User: The target is a DUF3168 domain-containing protein from Actinomycetes.

Target sequence: MTALTPAVATAVDALREHFAGKPVEVTPDGAGGAFVIVNDIEVGPSYTPSTTWLGFQVSAAYPSADVYPHYTGKLTRTDGQPHGPAIQQVDWQNRPAMQLSRRSNGWRAGIDNAALKAEKVITWLVTQ

Starting nanobody, numbered sequentially: QVQLVESGGGSVQAGGSLRLSCAASGKTLSDYAMGWFRQAPGKEREGVAALVAGQGTTYYADSVKGRFTVSLDNAKNTVYLQMNSLKPEDTALYYCAASDDRGGGYGYAAFYDYWGQGTQVTVSA

The predicted pose of the binder on its target:
Amino acid sequence: MTALTPAVATAVDALREHFAGKPVEVTPDGAGGAFVIVNDIEVGPSYTPSTTWLGFQVSAAYPSADVYPHYTGKLTRTDGQPHGPAIQQVDWQNRPAMQLSRRSNGWRAGIDNAALKAEKVITWLVTQ
Amino acid sequence: QVQLVESGGGSVQAGGSLRLSCAASGKTLSDYAMGWFRQAPGKEREGVAALVAGQGTTYYADSVKGRFTVSLDNAKNTVYLQMNSLKPEDTALYYCAASDDRGGGYGYAAFYDYWGQGTQVTVSA
Repeated sequence: MTALTPAVATAVDALREHFAGKPVEVTPDGAGGAFVIVNDIEVGPSYTPSTTWLGFQVSAAYPSADVYPHYTGKLTRTDGQPHGPAIQQVDWQNRPAMQLSRRSNGWRAGIDNAALKAEKVITWLVTQ
Repeated sequence: QVQLVESGGGSVQAGGSLRLSCAASGKTLSDYAMGWFRQAPGKEREGVAALVAGQGTTYYADSVKGRFTVSLDNAKNTVYLQMNSLKPEDTALYYCAASDDRGGGYGYAAFYDYWGQGTQVTVSA
């Protein structure tokens, strides 16, 4: 297995700090990046279940590369409506998952980072 | 710039198996979204399966989930569709497709930019 690049290792440390109090699982991707799963993410009463995990890959090209896309466990909307077109039912890392397709518009290395992106995606999901 | 060539189609009795191959040239597939589509006579082309191997993402249509498996062999730059427990309803022209958008709509044909010419699968009752 290829070790994490210094930038990816730094991003993982920052993710653990940002999500302190939540379990964070990190698996090297074999190419210098990492797969990250943050557990105990609150998505609120608009979904069942109202707590899920958030998964994503921080690639070896980070911080120049966007962190995209993201994944959660399968969620059902409490209003009975189907999910919108940015949400797709997939399997990710051998887990049943929803893919959240939230590409950054103009990713800025050194300003945008994996932790801030994760919060942006969670906020977007909660307000769907 | 990427060229896709499907193979492995043919005729088989219901309950049988086939393995389709899609060999790629020009680009390494590990970061592409790779999809399999099918089109039966008189029907619209429908998404069957997709993967992004470096990302660990797979997609299957409900009608094939549990019966079909998509995989990538990086060394051969080839994506496969293993089709088990085949039914007459699986009869169609099968296409391999690729997109450099890793997070798109894998079941939607408009999302893919590169296409093979197709390989015929016929499943007799």

Expert: All structures and outcomes here are computed predictions, untested by experiment.

User: The binder's CDR3 Tyr106 hydrogen-bonds to and packs against target Gln88 and Gln99, also contacting Val90; Gly107 grazes Gln88. How does Tyr106 to Leu with Gly107 to Arg compare with the parent sequence?

Expert: Far behind in predicted binding, with no reliable pose. Losing the tyrosine's ring and hydroxyl could be responsible, as could arginine's bulk.

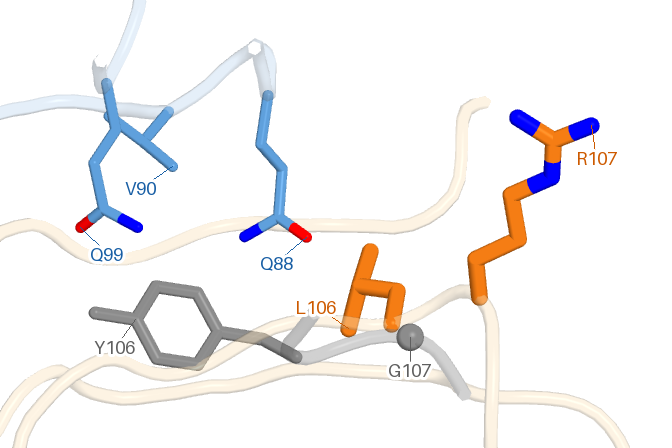
Tyr106 to Leu and Gly107 to Arg, overlaid on the parent pose near target Gln88, Val90 and Gln99 (old side chains gray, new orange, target blue). Only one of the repeated predictions is pictured each time, with dashes for its possible hydrogen bonds; the description keeps to bonds found in a majority of the models.

User: In CDR2, Gly54's backbone bonds to target Gln57, while the binder's Thr57 hydrogen-bonds to target Tyr71 and rests against Val90. Would Gly54 to Ile with Thr57 to Phe help?

Expert: Probably not; it looks much worse, and its placement is uncertain. Either larger side chain might crowd the interface.

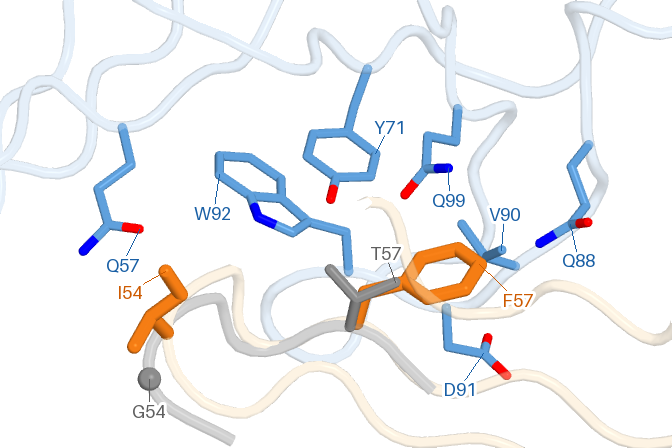
Gly54 to Ile and Thr57 to Phe, overlaid on the parent pose near target Gln57, Tyr71 and Val90.

User: Does Thr57 to Gly alone, removing the side chain that meets target Tyr71 and Val90, improve recognition?

Expert: No, predicted recognition worsens sharply, and no dependable pose emerges. Threonine's hydroxyl and methyl probably help anchor the loop.

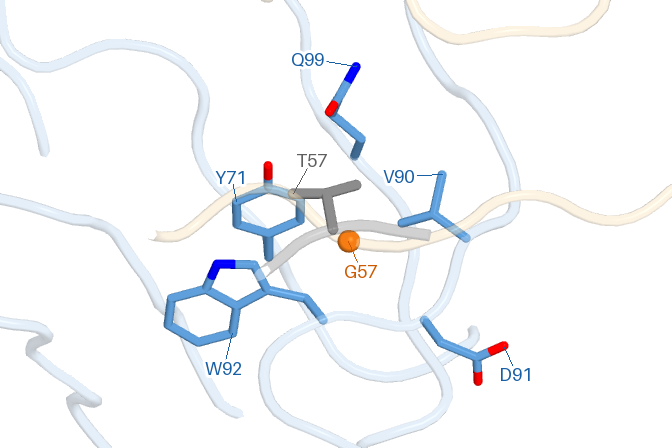
Thr57 to Gly, overlaid on the parent pose near target Tyr71 and Val90.

User: How does Gly54 to Asn compare, at the backbone contact with target Gln57?

Expert: It comes out ahead in predicted binding and becomes the parent sequence. Asn54 keeps that bond and adds none, so the contacts don't explain the gain.

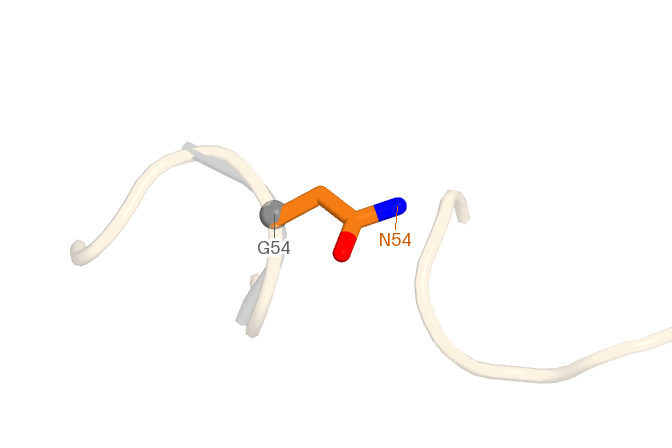
Gly54 to Asn, with no target residue close enough to draw.

User: Would Thr57 to Asp, beside target Tyr71 and Val90, make the binder better?

Expert: Probably not; it looks far worse and cannot be placed reliably. Aspartate can accept hydrogen bonds, but its charge likely suits valine's nonpolar surface poorly.

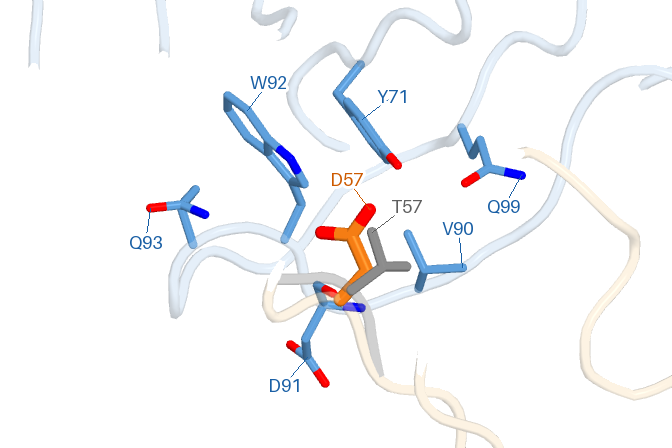
Thr57 to Asp, overlaid on the parent pose near target Tyr71 and Val90.

User: CDR3's Gly105 only brushes target Gln88. Does Gly105 to Leu improve recognition?

Expert: Yes, predicted recognition improves, and the mutation joins the parent sequence. Leu105 packs against Gln88 while the binder's Tyr106 stops doing so. Leucine may cover that side chain more effectively.

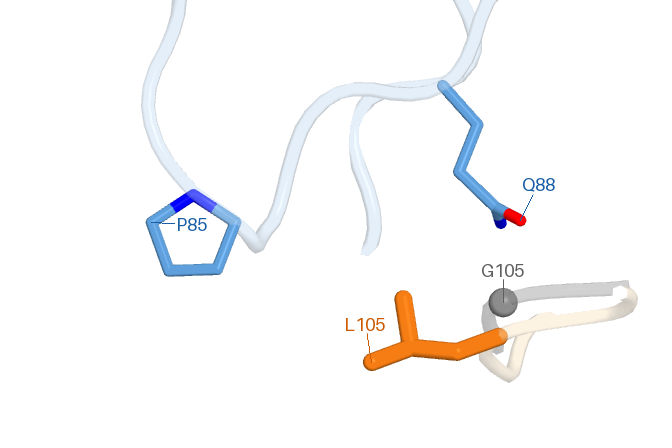
Gly105 to Leu near target Pro85 and Gln88.

User: The binder's Gln55 contacts target Pro69, hydrogen-bonds to Tyr71 and makes backbone bonds to Trp92 and Gln93. Gly103's backbone bonds to target Tyr68, Gln99 and Ser101. How does Gln55 to Arg with Gly103 to Tyr compare?

Expert: Far behind in the prediction, without a trustworthy pose. Either bulky replacement could disrupt those bonds.

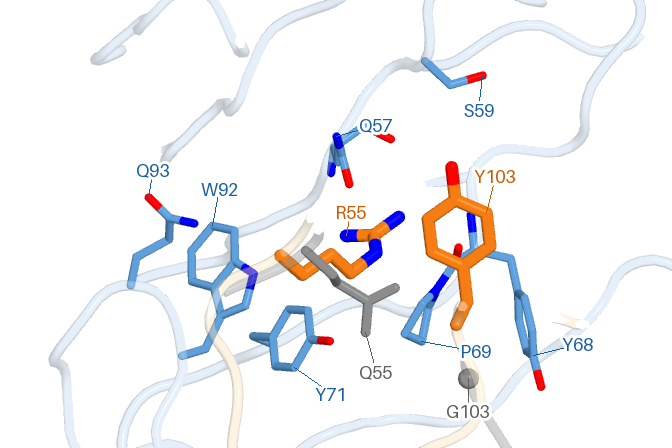
Gln55 to Arg and Gly103 to Tyr, overlaid on the parent pose near target Tyr68, Pro69, Tyr71 and Trp92.

User: CDR2's Tyr59 skims target Gln89 and Val90. Would Tyr59 to Val help, together with Gly103 to Pro at the backbone contact with target Tyr68, Gln99 and Ser101?

Expert: Probably not; it looks much worse. Val59 packs against target Val90, and Pro103 against Tyr68, Pro69 and Gln99, but glycine's hydrogen bonds vanish. The binder's Asp101 loses its bond to Tyr68, and Gln55 shifts from Pro69 and Tyr71 to target Gln57. Proline's missing backbone NH may contribute, though the mutations aren't separated.

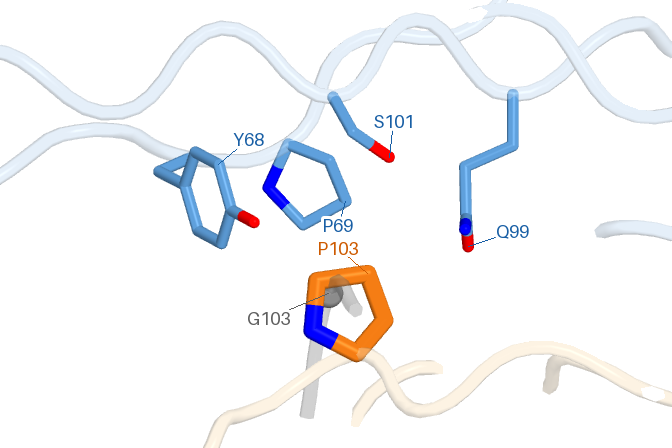
Gly103 to Pro near target Tyr68, Pro69, Gln99 and Ser101.

User: Does Thr57 to Ala, keeping just a methyl near target Tyr71 and Val90, improve recognition?

Expert: No, predicted recognition falls steeply. Ala57 only grazes target Tyr71, Asp91 and Trp92. The binder's Tyr59 gains packing with target Gln88, but Gly104 and Leu105 lose hold of it, and Gln55 leaves target Pro69. Threonine thus seems to help seat both loops.

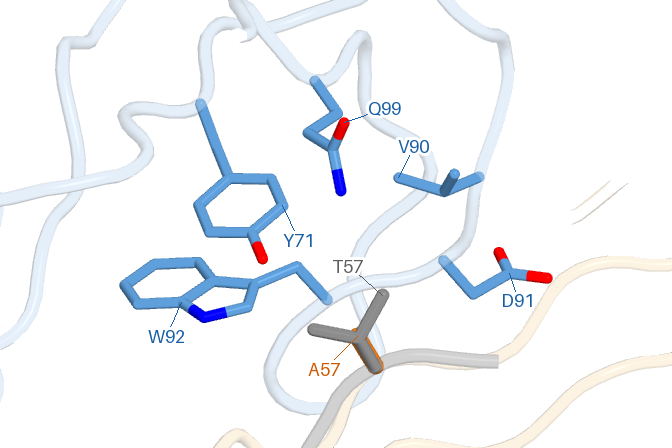
Thr57 to Ala near target Tyr71, Val90, Asp91 and Trp92.

User: How does Thr57 to Arg compare, at that same contact with target Tyr71 and Val90?

Expert: Far behind in predicted binding, with its position unresolved. A long, charged side chain probably cannot reproduce threonine's compact fit.

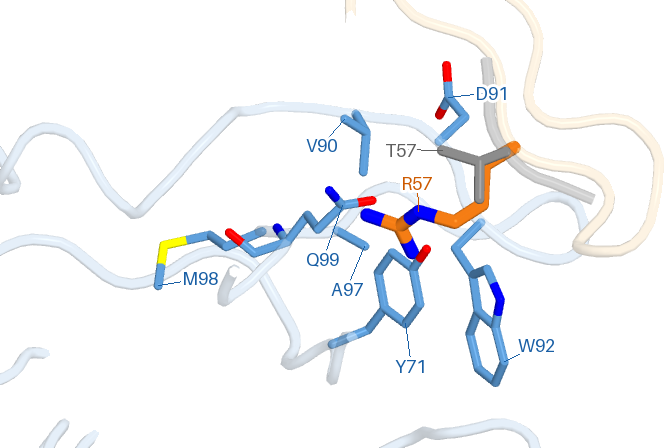
Thr57 to Arg, overlaid on the parent pose near target Tyr71, Val90 and Trp92.

User: CDR2's Thr58 pairs backbone to backbone with target Asp91. Would Thr58 to Ser help, with Gly103 to Arg beside target Tyr68, Gln99 and Ser101?

Expert: Probably not; it looks far worse. Ser58 preserves the pairing, but the new arginine keeps only the Ser101 bond. The binder's Asp101 loses its bond to target Tyr68 and its salt bridge with target Arg103. That points toward the arginine without isolating it.

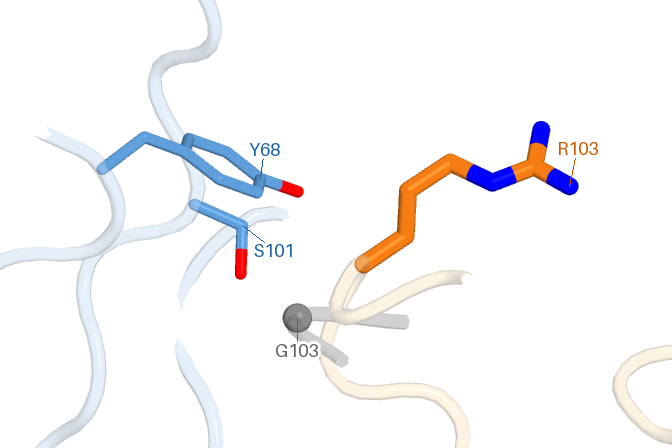
Gly103 to Arg near target Tyr68 and Ser101, with the old binder overlaid on the new pose.

User: Does Gly103 to Leu alone, where the backbone bonds to target Tyr68, Gln99 and Ser101, improve recognition?

Expert: No, predicted recognition worsens greatly. Leu103 packs against Tyr68 and Ser101, but the backbone bonds disappear, as does binder Asp101's bond to Tyr68. Having no side chain probably lets glycine bring the backbone close enough.

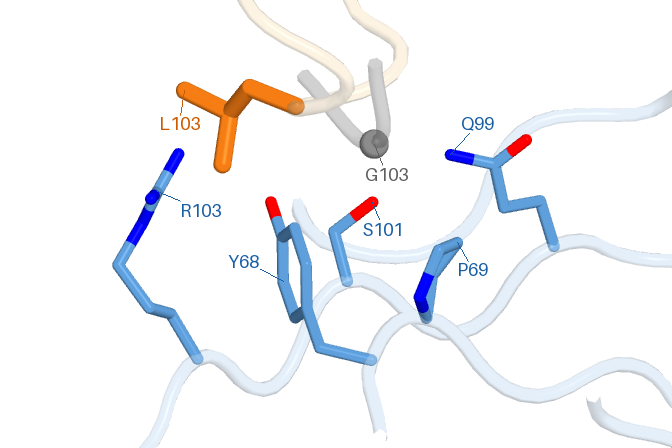
Gly103 to Leu near target Tyr68, Gln99 and Ser101.

User: How does Gln55 to Ser compare, shortening the side chain that reaches target Pro69 and Tyr71?

Expert: Far behind in predicted binding. Ser55 retains the backbone bonds to target Trp92 and Gln93 but loses both Pro69 and Tyr71. It is probably too small to fill the space.

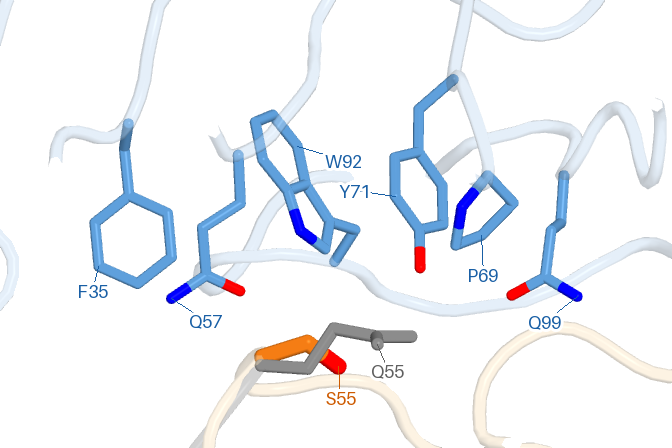
Gln55 to Ser near target Pro69, Tyr71 and Trp92.

User: Would Gln55 to Leu, by target Pro69 and Tyr71, with Thr58 to Tyr, opposite target Asp91, make the binder better?

Expert: Probably, yes, and both enter the parent sequence. Leu55 gives up the Tyr71 bond but keeps the Pro69 packing and its backbone bonds; Tyr58 keeps the Asp91 pairing. The binder's Arg102 gains hydrogen bonds to target Gln57 and Tyr68's backbone, and packs against Tyr68. Given serine's result, filling space may matter more at 55 than polarity, though neither mutation can be credited alone.

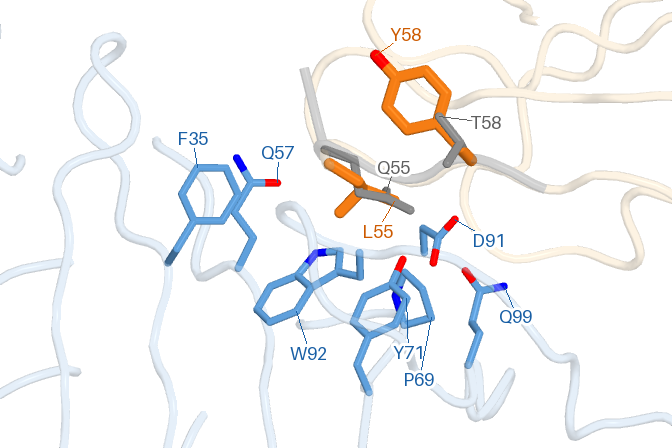
Gln55 to Leu and Thr58 to Tyr near target Pro69, Tyr71, Asp91 and Trp92.

User: The binder's Asn54 now just brushes target Phe35 and Gln57, while Gly103 still bonds to target Tyr68, Gln99 and Ser101. Does Asn54 to Asp with Gly103 to Ile improve recognition?

Expert: No, predicted recognition drops sharply. Asp54 stays peripheral, while Ile103 trades the backbone bonds for packing against Tyr68 and Pro69. The binder's Leu55 loses target Pro69, and Asp101 loses Tyr68. The resemblance to Leu103 suggests isoleucine is the main problem.

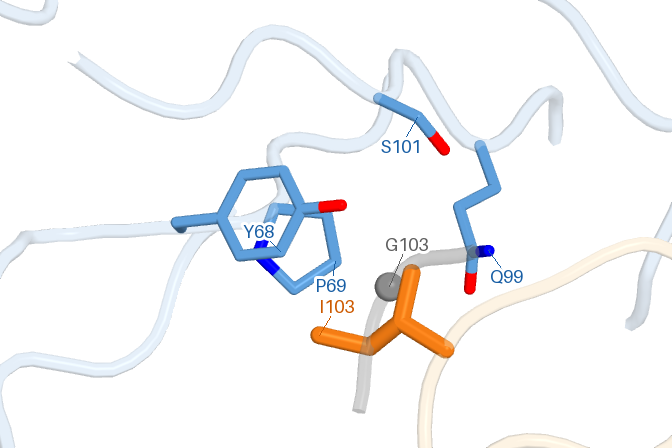
Gly103 to Ile near target Tyr68, Pro69, Gln99 and Ser101.

User: The binder's Asp101 hydrogen-bonds to and lies against target Tyr68, and Thr57 holds target Tyr71 and Val90. How does Thr57 to Ala with Asp101 to Phe compare?

Expert: Far behind in predicted binding. Ala57 again makes only glancing contact. Phe101 packs against target Tyr68 and Arg103 without the hydrogen bond. The binder's Gly103 loses target Tyr68 and Arg102 loses Pro69, although Leu55, Gly104 and Gly107 gain contacts. Alanine alone was already very costly, so phenylalanine's effect is unclear.

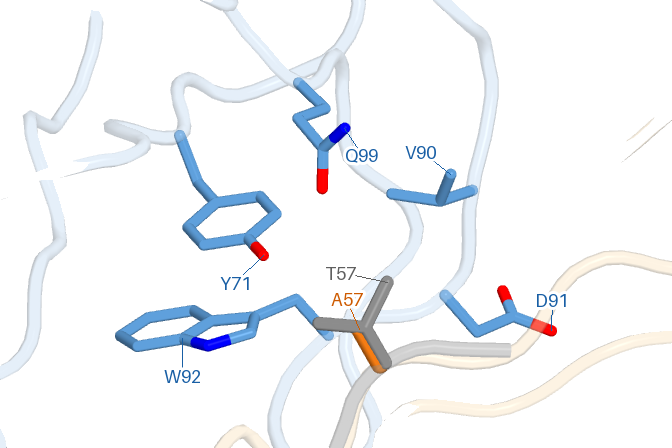
Thr57 to Ala near target Tyr71, Val90, Asp91 and Trp92.

User: Which design is best overall, and what does this target want?

Expert: The best carries Gly54 to Asn, Gln55 to Leu, Thr58 to Tyr and Gly105 to Leu. Its modelled interface is confident, and it is predicted to bind far better than the start.

Final sequence: QVQLVESGGGSVQAGGSLRLSCAASGKTLSDYAMGWFRQAPGKEREGVAALVANLGTYYYADSVKGRFTVSLDNAKNTVYLQMNSLKPEDTALYYCAASDDRGGLYGYAAFYDYWGQGTQVTVSA

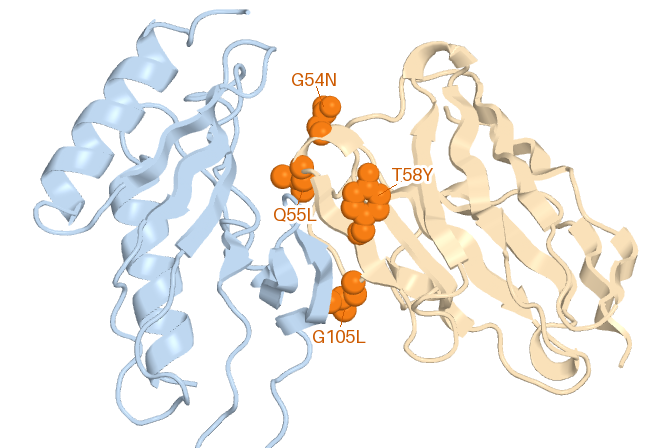
The whole final complex, target pale blue and binder pale orange, with changed side chains as orange spheres.

The predictions favor a binder that lays its backbone close to the target. In CDR2, binder residues 55, 56 and 58 bond through their backbones to target Asp91, Trp92 and Gln93. Thr57 supplies a compact, partly polar fit against target Tyr71 and Val90. Position 55 suits a medium-sized side chain reaching target Pro69, while asparagine at 54 and tyrosine at 58 are accommodated.

In CDR3, they favor glycine at 103, bonding to target Tyr68, Gln99 and Ser101, with the binder's Asp101 and Arg102 hydrogen-bonding to Tyr68. Target Gln88 takes backbone bonds from binder Gly104 and Tyr106, whose side chain meets target Val90 and Gln99. Leucine is preferred to glycine at 105, though it is not a main contact in the final model.

They argue against shrinking, enlarging or charging Thr57, shortening 55 to serine, and adding a side chain at 103, where new packing does not make up for lost backbone hydrogen bonds.